A phenylalanine juts from one helix of the target, Ribonuclease VapC, into a site lined with alanines, histidines and charged side chains. A 76-residue minibinder is modelled against this site. Every structure and effect on binding described here is a computed estimate that no experiment has tested.

Target sequence: MTVLIAGTSGLFSLFDADAPEHAACRKAVADASHLVVSPLVLAELDYLLSTRVGPQAAHAALGHVRDRAAVRRYAVPEIEPHLSAALVTMRRYPQIGLTDTMNVVMAAEYHTDAILTLDRRHFRMVRPLTGHTAFRLWPDDCQ

Starting binder: DRERFKRRLRELIRRFFKKIGYPDDDKFINVLIGFARMEDNDEGLLKRLREMFPDKKPDDDTLEKLKKILKFFIKQ

In silico complex, binder last:
């Protein structure tokens, strides 16, 4: 069972039944031991759901994450302990932003190379901070 | 067949939202279906619906009806 780091694009597709990758994202999350959702990803998800769908959808998404975190199916870790590692990583890979960088750091902290994302180009340019050779980009890589 | 039945259920959901004065566009309905698939049980889905509509509009009886429609839809 793999710890899966939530990218914003993958998490959005999890909630949108019309998304082409919706079923694959649901399977990826079901197959994972648990899903790590950084607060930065939550902020981006809130923005996307609120602007593209409506605030009611954003409220429901936050409630879902809260309830899954309460039973430890999701984790919503603090980001403050990881800011120094994120800054070092951003200097190494200046083409990625803080949200993606935090996911790189979270992958190292949870000893995983698996990220739920549809933004494959960004993560192909970045090596895991652990001994893994490359990130595994679910749902594509878990099929 | 199942696809025709699903289209009729989607129309029922639209009419439901129109009746209560809420958005009835496809983006909103698609996300509603997505949440219905992500919740493990009826209690969780009802909780999500209450969080989407927290002002007692619609009321609890109405939310129960919507929950039943969604559960029926995702079984198809």

The binder's second helix lies across target F15 and A17, while its third faces the target helix running from Q56 to R68. Each round makes substitutions in the running best, initially the starting binder, and they are kept only if the prediction improves.

## Round 1

Problem: Binder K47 forms a salt bridge with target D67, near the like charge of R66, and binder E51 pairs with R66. What does K47→T + E51→P do?

Solution: Predicted binding is greatly reduced, and no reliable pose emerges. Both charge pairs are removed, and proline may also disrupt the third helix.

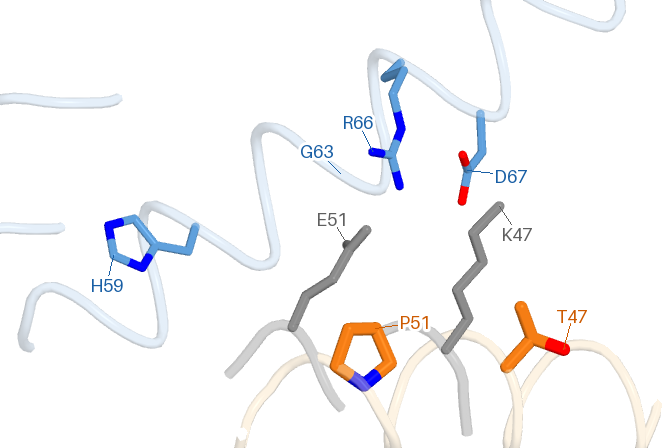
K47→T + E51→P near target R66 and D67, with old side chains gray, new ones orange and target residues blue. Dashes in these pictures mark polar contacts in a single prediction; a bond that most other predictions lack is treated as absent in the text.

## Round 2

Problem: Like K47, binder R48 pairs with target D67, and it also lies along A60, G63 and H64. How does K47→E + R48→Q fare?

Solution: The model cannot place the binder confidently, and predicted binding is sharply reduced. Target D67 loses its positive partners and would face a glutamate, a plausible source of repulsion.

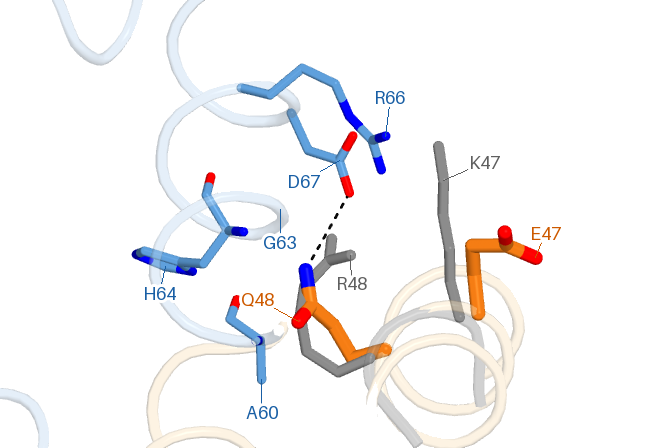
K47→E + R48→Q near target H64, R66 and D67.

## Round 3

Problem: Binder K27 grazes target R52 and V53, while binder F35 rests against F15, A60 and A61. What follows from K27→Q + F35→M?

Solution: Predicted binding is essentially unchanged, so neither is kept. Q27 settles against target V53, and M35 keeps the ring's partners while adding A57. A flexible nonpolar chain apparently can stand in here.

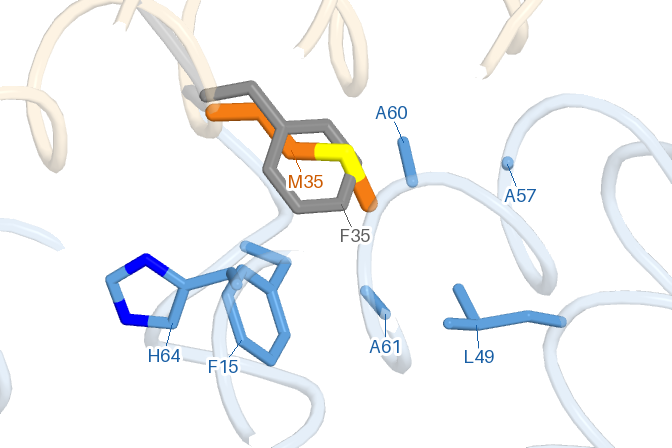
F35→M among target F15, A57, A60 and A61.

## Round 4

Problem: Binder F28 meets target V53 and Q56, and binder I33 covers A17. What is the effect of F28→M + I33→V?

Solution: Predicted binding is improved, making this the running best. M28 lies against target V53 and A57, and V33 still covers A17. Binder K27 gains contact with V53, though binder M38 leaves F15. Methionine may fit this nonpolar patch more easily than a rigid ring, but either substitution could be responsible.

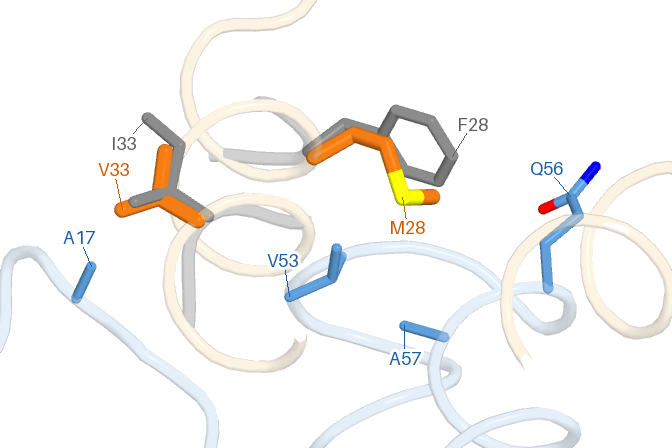
F28→M + I33→V beside target A17, V53, Q56 and A57.

## Round 5

Problem: Binder D25, in a loop, only brushes target V53, and binder M52 sits on Q56 and A60. What happens with D25→K + M52→F?

Solution: A large reduction in predicted binding follows. K25 remains peripheral, while F52 adds target A57 and binder M28 loses it. The ring may crowd its neighbor, though the charge reversal could also matter.

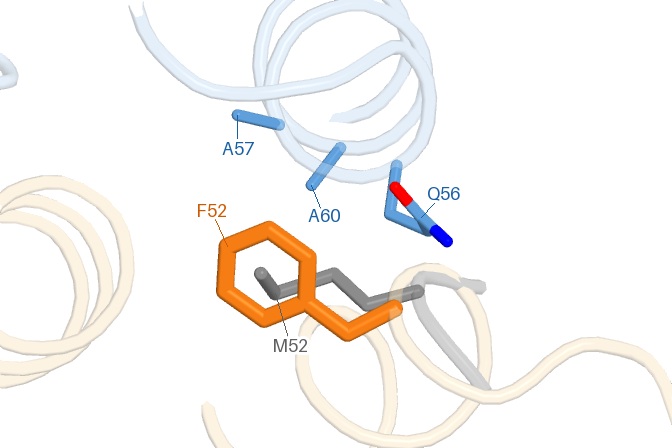
M52→F against target Q56, A57 and A60.

## Round 6

Problem: Binder D25 skims target V53, and binder K47 pairs with D67. Where does D25→E + K47→I lead?

Solution: Predicted binding is reduced. E25 finds no lasting partner, and I47 hardly reaches target R66 or D67. Binder K27 and M28 also lose their contacts with V53 and A57, respectively. The missing salt bridge is a likely contributor.

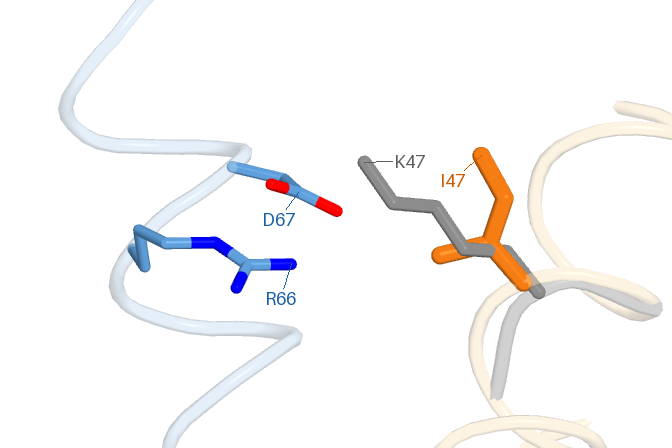
K47→I near target R66 and D67.

## Round 7

Problem: Binder M38 touches target L14, R26 and H64, with a backbone hydrogen bond to R68. Binder M52 covers Q56 and A60. What does M38→L + M52→I bring?

Solution: The pair improves predicted binding and joins the running best. L38 trades target R26 for F15, keeping its other partners, and I52 retains Q56 and A60. Binder K27 gains a hydrogen bond to the backbone of target R52. Branched chains may fill these spots with less flexibility to lose on binding, though their separate effects are unknown.

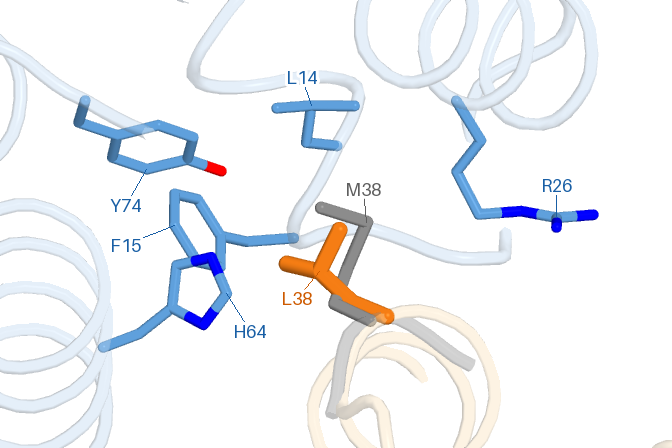
M38→L among target L14, F15, R26 and H64.

## Round 8

Problem: Binder G34 sits just off target L14, F15, A17 and H22, while binder R48 stretches past A60 and H64 to D67. How does G34→L + R48→Y turn out?

Solution: Predicted binding is heavily reduced, with no dependable pose. Leucine may be too large for the gap over the glycine, and tyrosine cannot supply arginine's charge.

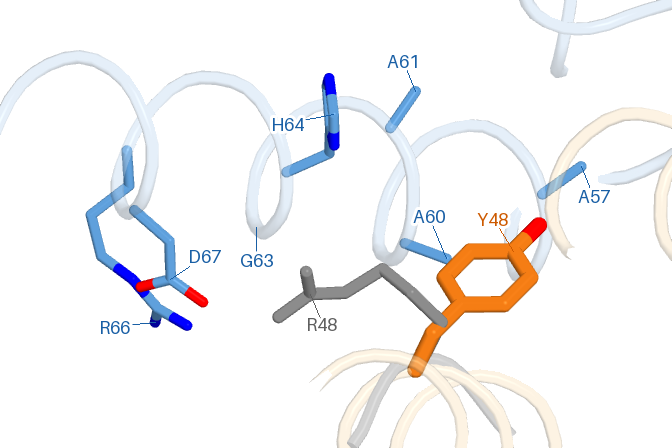
R48→Y, overlaid on the earlier design's pose, near target A60, H64 and D67.

## Round 9

Problem: Binder F35 contacts target F15, A60 and A61, and binder R48 pairs with D67. What comes of F35→Y + R48→A?

Solution: No convincing complex forms, and predicted binding is greatly reduced. Alanine gives up the arginine's reach and charge, while tyrosine may push a hydroxyl into nonpolar surroundings. Either could suffice.

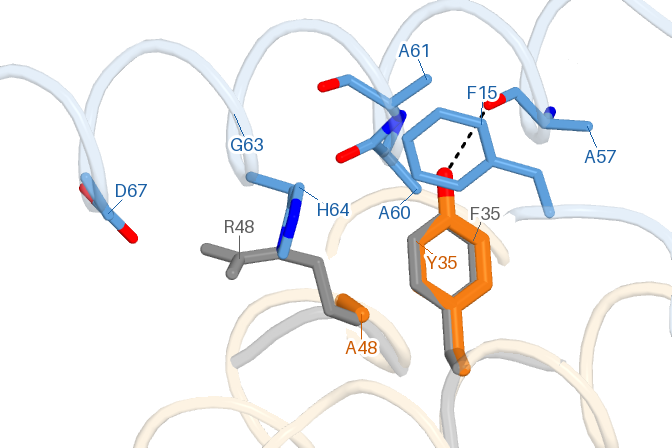
F35→Y + R48→A near target F15, A60, A61 and D67.

## Round 10

Problem: Binder Y22 scarcely meets target Q56, and binder F35 spans F15, A60 and A61. What results from Y22→F + F35→L?

Solution: Predicted binding stays about the same, and the running best stands. F22 rests on target Q56, L35 keeps only F15, and binder L38 loses H64. Position 35 seems to tolerate another nonpolar chain, although F22 could be masking a cost.

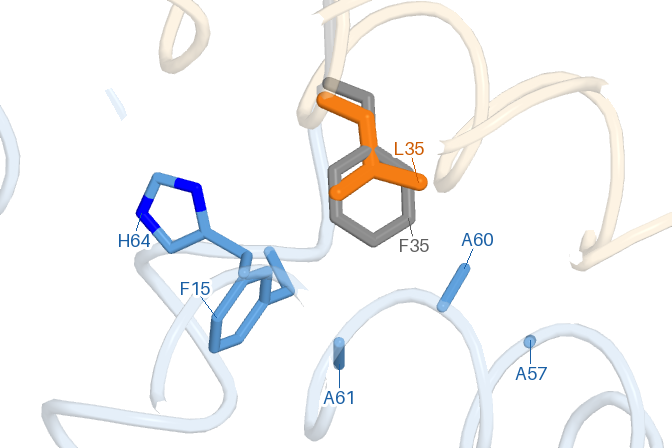
F35→L near target F15, A60 and A61.

## Round 11

Problem: Binder N30 touches target D18 and makes a backbone-to-backbone hydrogen bond with A17. Binder R48 lies along A60, G63 and H64. What does N30→F + R48→S do?

Solution: Predicted binding is much reduced. F30 keeps the backbone bond and leans on target A17 and D18, but S48 merely grazes A60. Losing the arginine's packing and salt bridge probably outweighs any gain at the loop.

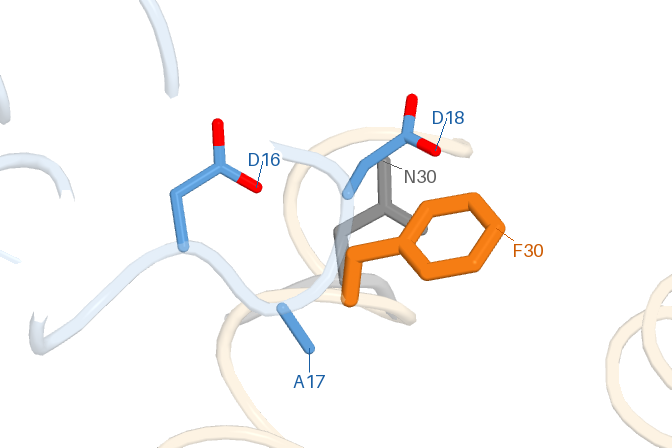
N30→F beside target D16, A17 and D18.

## Round 12

Problem: Binder G34 hovers near target F15 and A17, and binder R48 reaches D67. How does the design respond to G34→Q + R48→L?

Solution: Its pose becomes uncertain, and predicted binding is strongly reduced. Glutamine may overfill the space at 34, while leucine offers nonpolar surface but no charge for target D67. Because R48 changes too, the cost at 34 remains unclear.

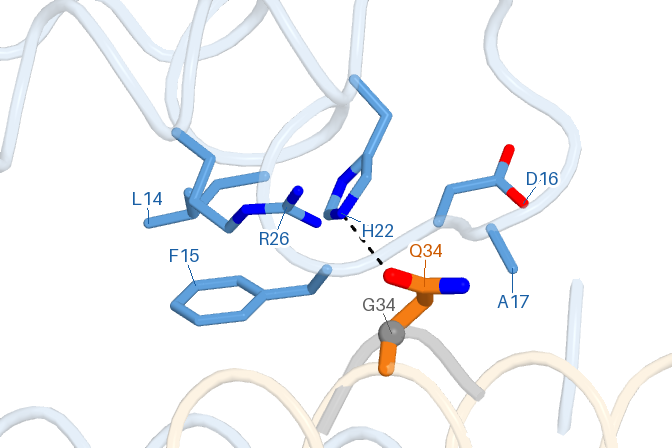
G34→Q among target L14, F15, A17 and H22.

## Round 13

Problem: Binder K27 touches target V53 and hydrogen-bonds to the backbone of R52. Binder R37 lies against target R26 despite their like charges. What is the result of K27→L + R37→I?

Solution: There is a plain reduction in predicted binding. L27 keeps target V53 and I37 keeps R26, but the hydrogen bond is gone and binder M28 leaves A57. Relieving the apparent repulsion seems not to repay these losses.

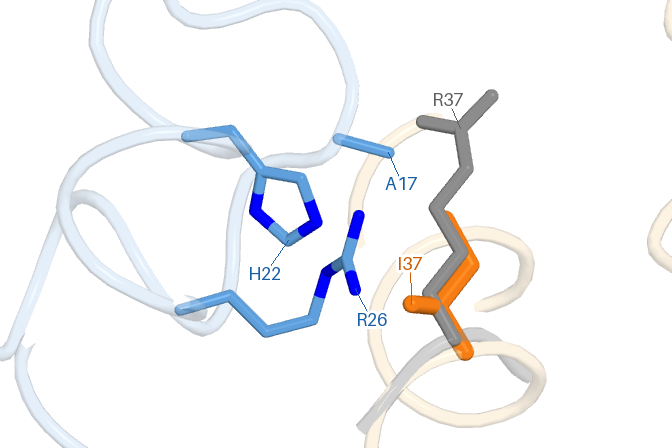
R37→I near target A17, H22 and R26.

## Round 14

Problem: Binder V33 covers target A17, and binder L38 meets L14, F15 and H64. What follows from V33→A + L38→V?

Solution: Predicted binding is greatly reduced. A33 hardly reaches target A17, whereas V38 keeps leucine's partners and adds R26. The contacts alone do not explain so large a drop; looser packing and valine's weaker preference for helices may contribute.

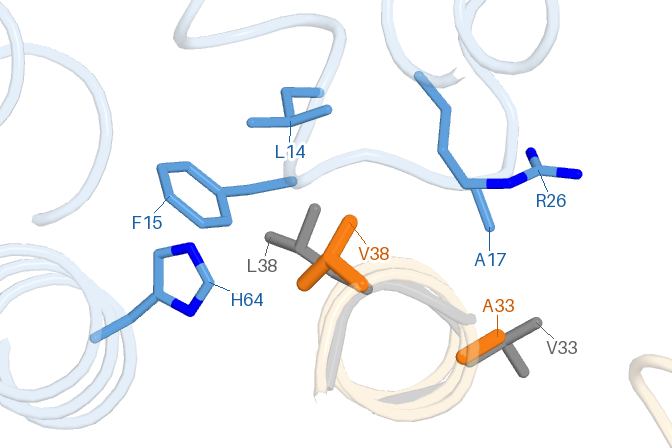
V33→A + L38→V near target L14, F15, A17 and H64.

## Round 15

Problem: Binder G34 is in only slight contact with target L14, F15, A17 and H22. Binder E51 touches A60 and pairs with R66. What happens with G34→A + E51→T?

Solution: Predicted binding is improved, and both substitutions enter the running best. A34 nestles against target F15, D16 and A17, while T51 exchanges the salt bridge for packing on H59 and A60. Binder R37 gains a hydrogen bond to target H22, and binder R48 one to the backbone of A60.

A methyl group plausibly fills the gap at 34 and steadies the helix, though T51 may share the credit. The salt bridge at 51 appears dispensable, suggesting that round 1 suffered from the proline or the loss of K47.

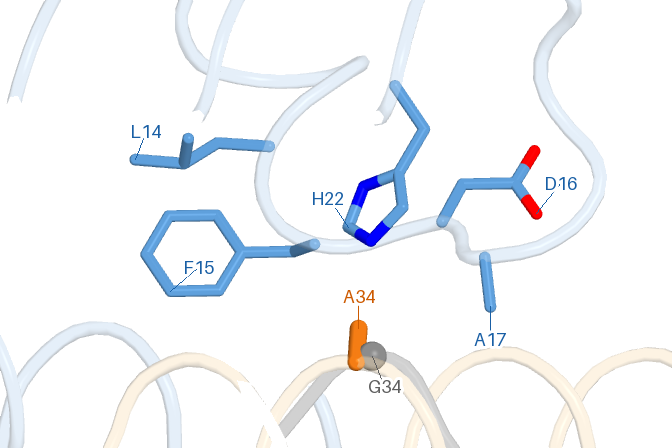
G34→A beside target F15, D16 and A17.

## Round 16

Problem: Binder E39 hydrogen-bonds to target H64. Binder R48 now bonds to the backbones of A60 and G63 as well as pairing with D67. How does E39→D + R48→N fare?

Solution: Predicted binding is sharply reduced. D39 only brushes target H64 and R68, and N48 only brushes A60 and H64. Both remain polar but seem too short to make the original bonds.

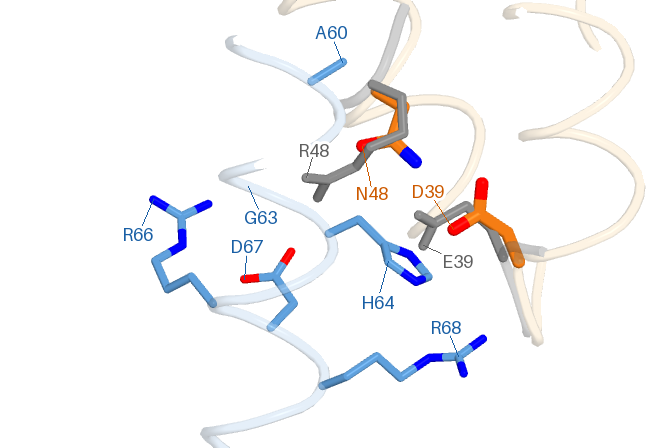
E39→D + R48→N near target A60, H64, D67 and R68.

## Round 17

Problem: Binder F35 contacts target F15, A60, A61 and H64, while binder L38 meets L14, F15 and R26. What does F35→N + L38→F bring?

Solution: The result is a large reduction in predicted binding, without a trustworthy pose. Asparagine puts a polar group where nonpolar chains have been accepted, and a ring at 38 may be too bulky.

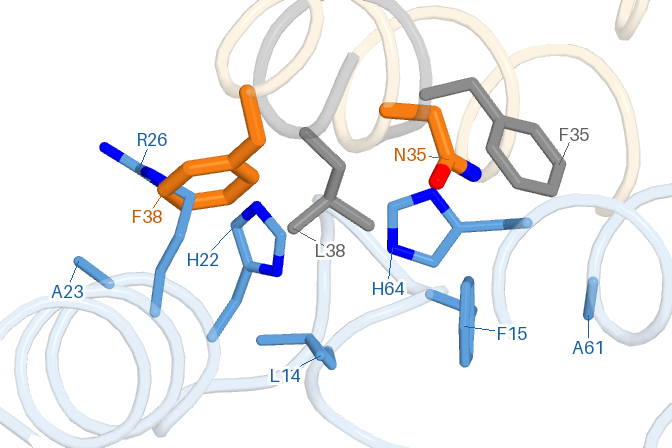
F35→N + L38→F, overlaid on the earlier design's pose, near target L14, F15, A61 and H64.

## Round 18

Problem: Binder R48 links the backbones of target A60 and G63 with D67, and binder I52 sits on Q56 and A60. What is the effect of R48→K + I52→M?

Solution: Predicted binding is greatly reduced. K48 holds only target A60, and M52 loses Q56. Binder E39 and K47 also lose their bonds to H64 and D67, respectively. Methionine served at 52 in earlier designs, so the lysine is the likelier cause: it carries the charge but lacks arginine's broad, hydrogen-bonding tip.

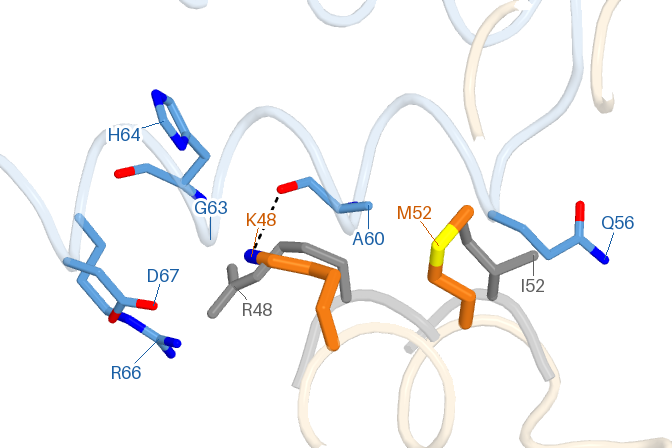
R48→K + I52→M near target Q56, A60, G63 and D67.

## Round 19

Problem: Binder N30 meets target A17 and D18, and binder E39 hydrogen-bonds to H64. What comes of N30→S + E39→Q?

Solution: Predicted binding is much reduced. S30 keeps the backbone bond to target A17 and adds a hydrogen bond to D18, but Q39 hardly touches H64. Binder T51 also loses H59 and A60. Since glutamine matches glutamate's length, the negative charge may matter at 39, although S30 cannot be cleared.

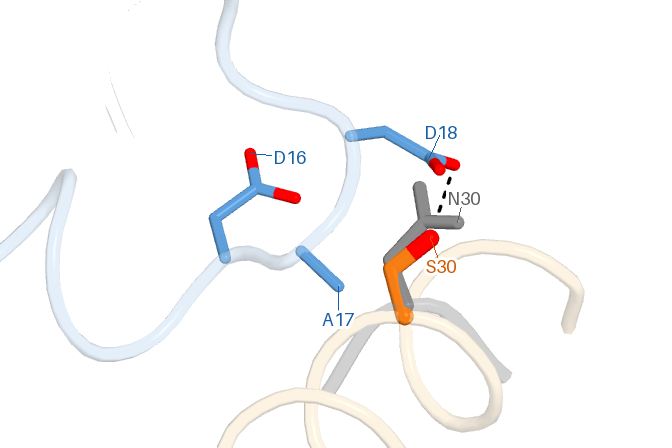
N30→S beside target D16, A17 and D18.

## What the target asks of a binder

The best design overall comes from round 15 and carries F28→M + I33→V + G34→A + M38→L + E51→T + M52→I. Its predicted binding is greatly improved over the start, with a confidently modelled interface.

Final binder: DRERFKRRLRELIRRFFKKIGYPDDDKMINVLVAFARLEDNDEGLLKRLRTIFPDKKPDDDTLEKLKKILKFFIKQ

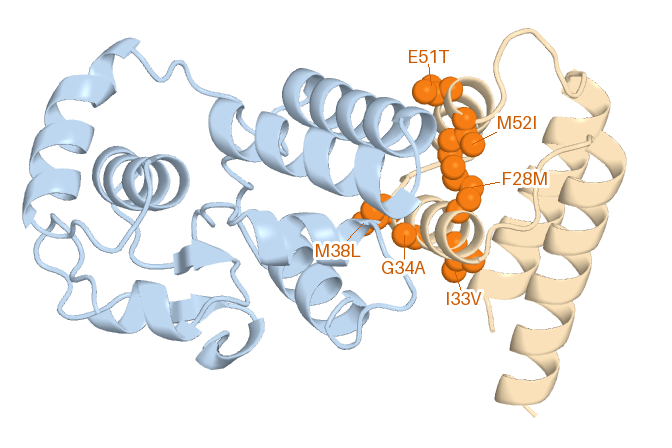
The final complex, with the target pale blue, the binder pale orange and side chains that differ from the start as orange spheres.

Since substitutions always came in pairs, preferences at single positions are inferences. Around target L14, F15 and A17, the predictions favor closely fitted nonpolar side chains on the binder: valine at 33, alanine at 34, phenylalanine at 35 and leucine at 38. Methionine or leucine also seems acceptable at 35. Along target V53 to A60, they favor methionine at binder position 28, threonine at 51 and isoleucine at 52.

Among the polar contacts, the strongest case is for binder R48, which lies along the target helix, bonds to its backbone and pairs with D67. Every variant replacing it fares far worse in the predictions, even with lysine. The models also favor keeping binder K47 for target D67, binder E39 for H64, and binder K27 and R37 for the R52 backbone and H22.

The predictions argue against long side chains at binder position 34, polar ones at 35, rings at 38 or 52, trimming 33 and 38 together, and proline in the third helix.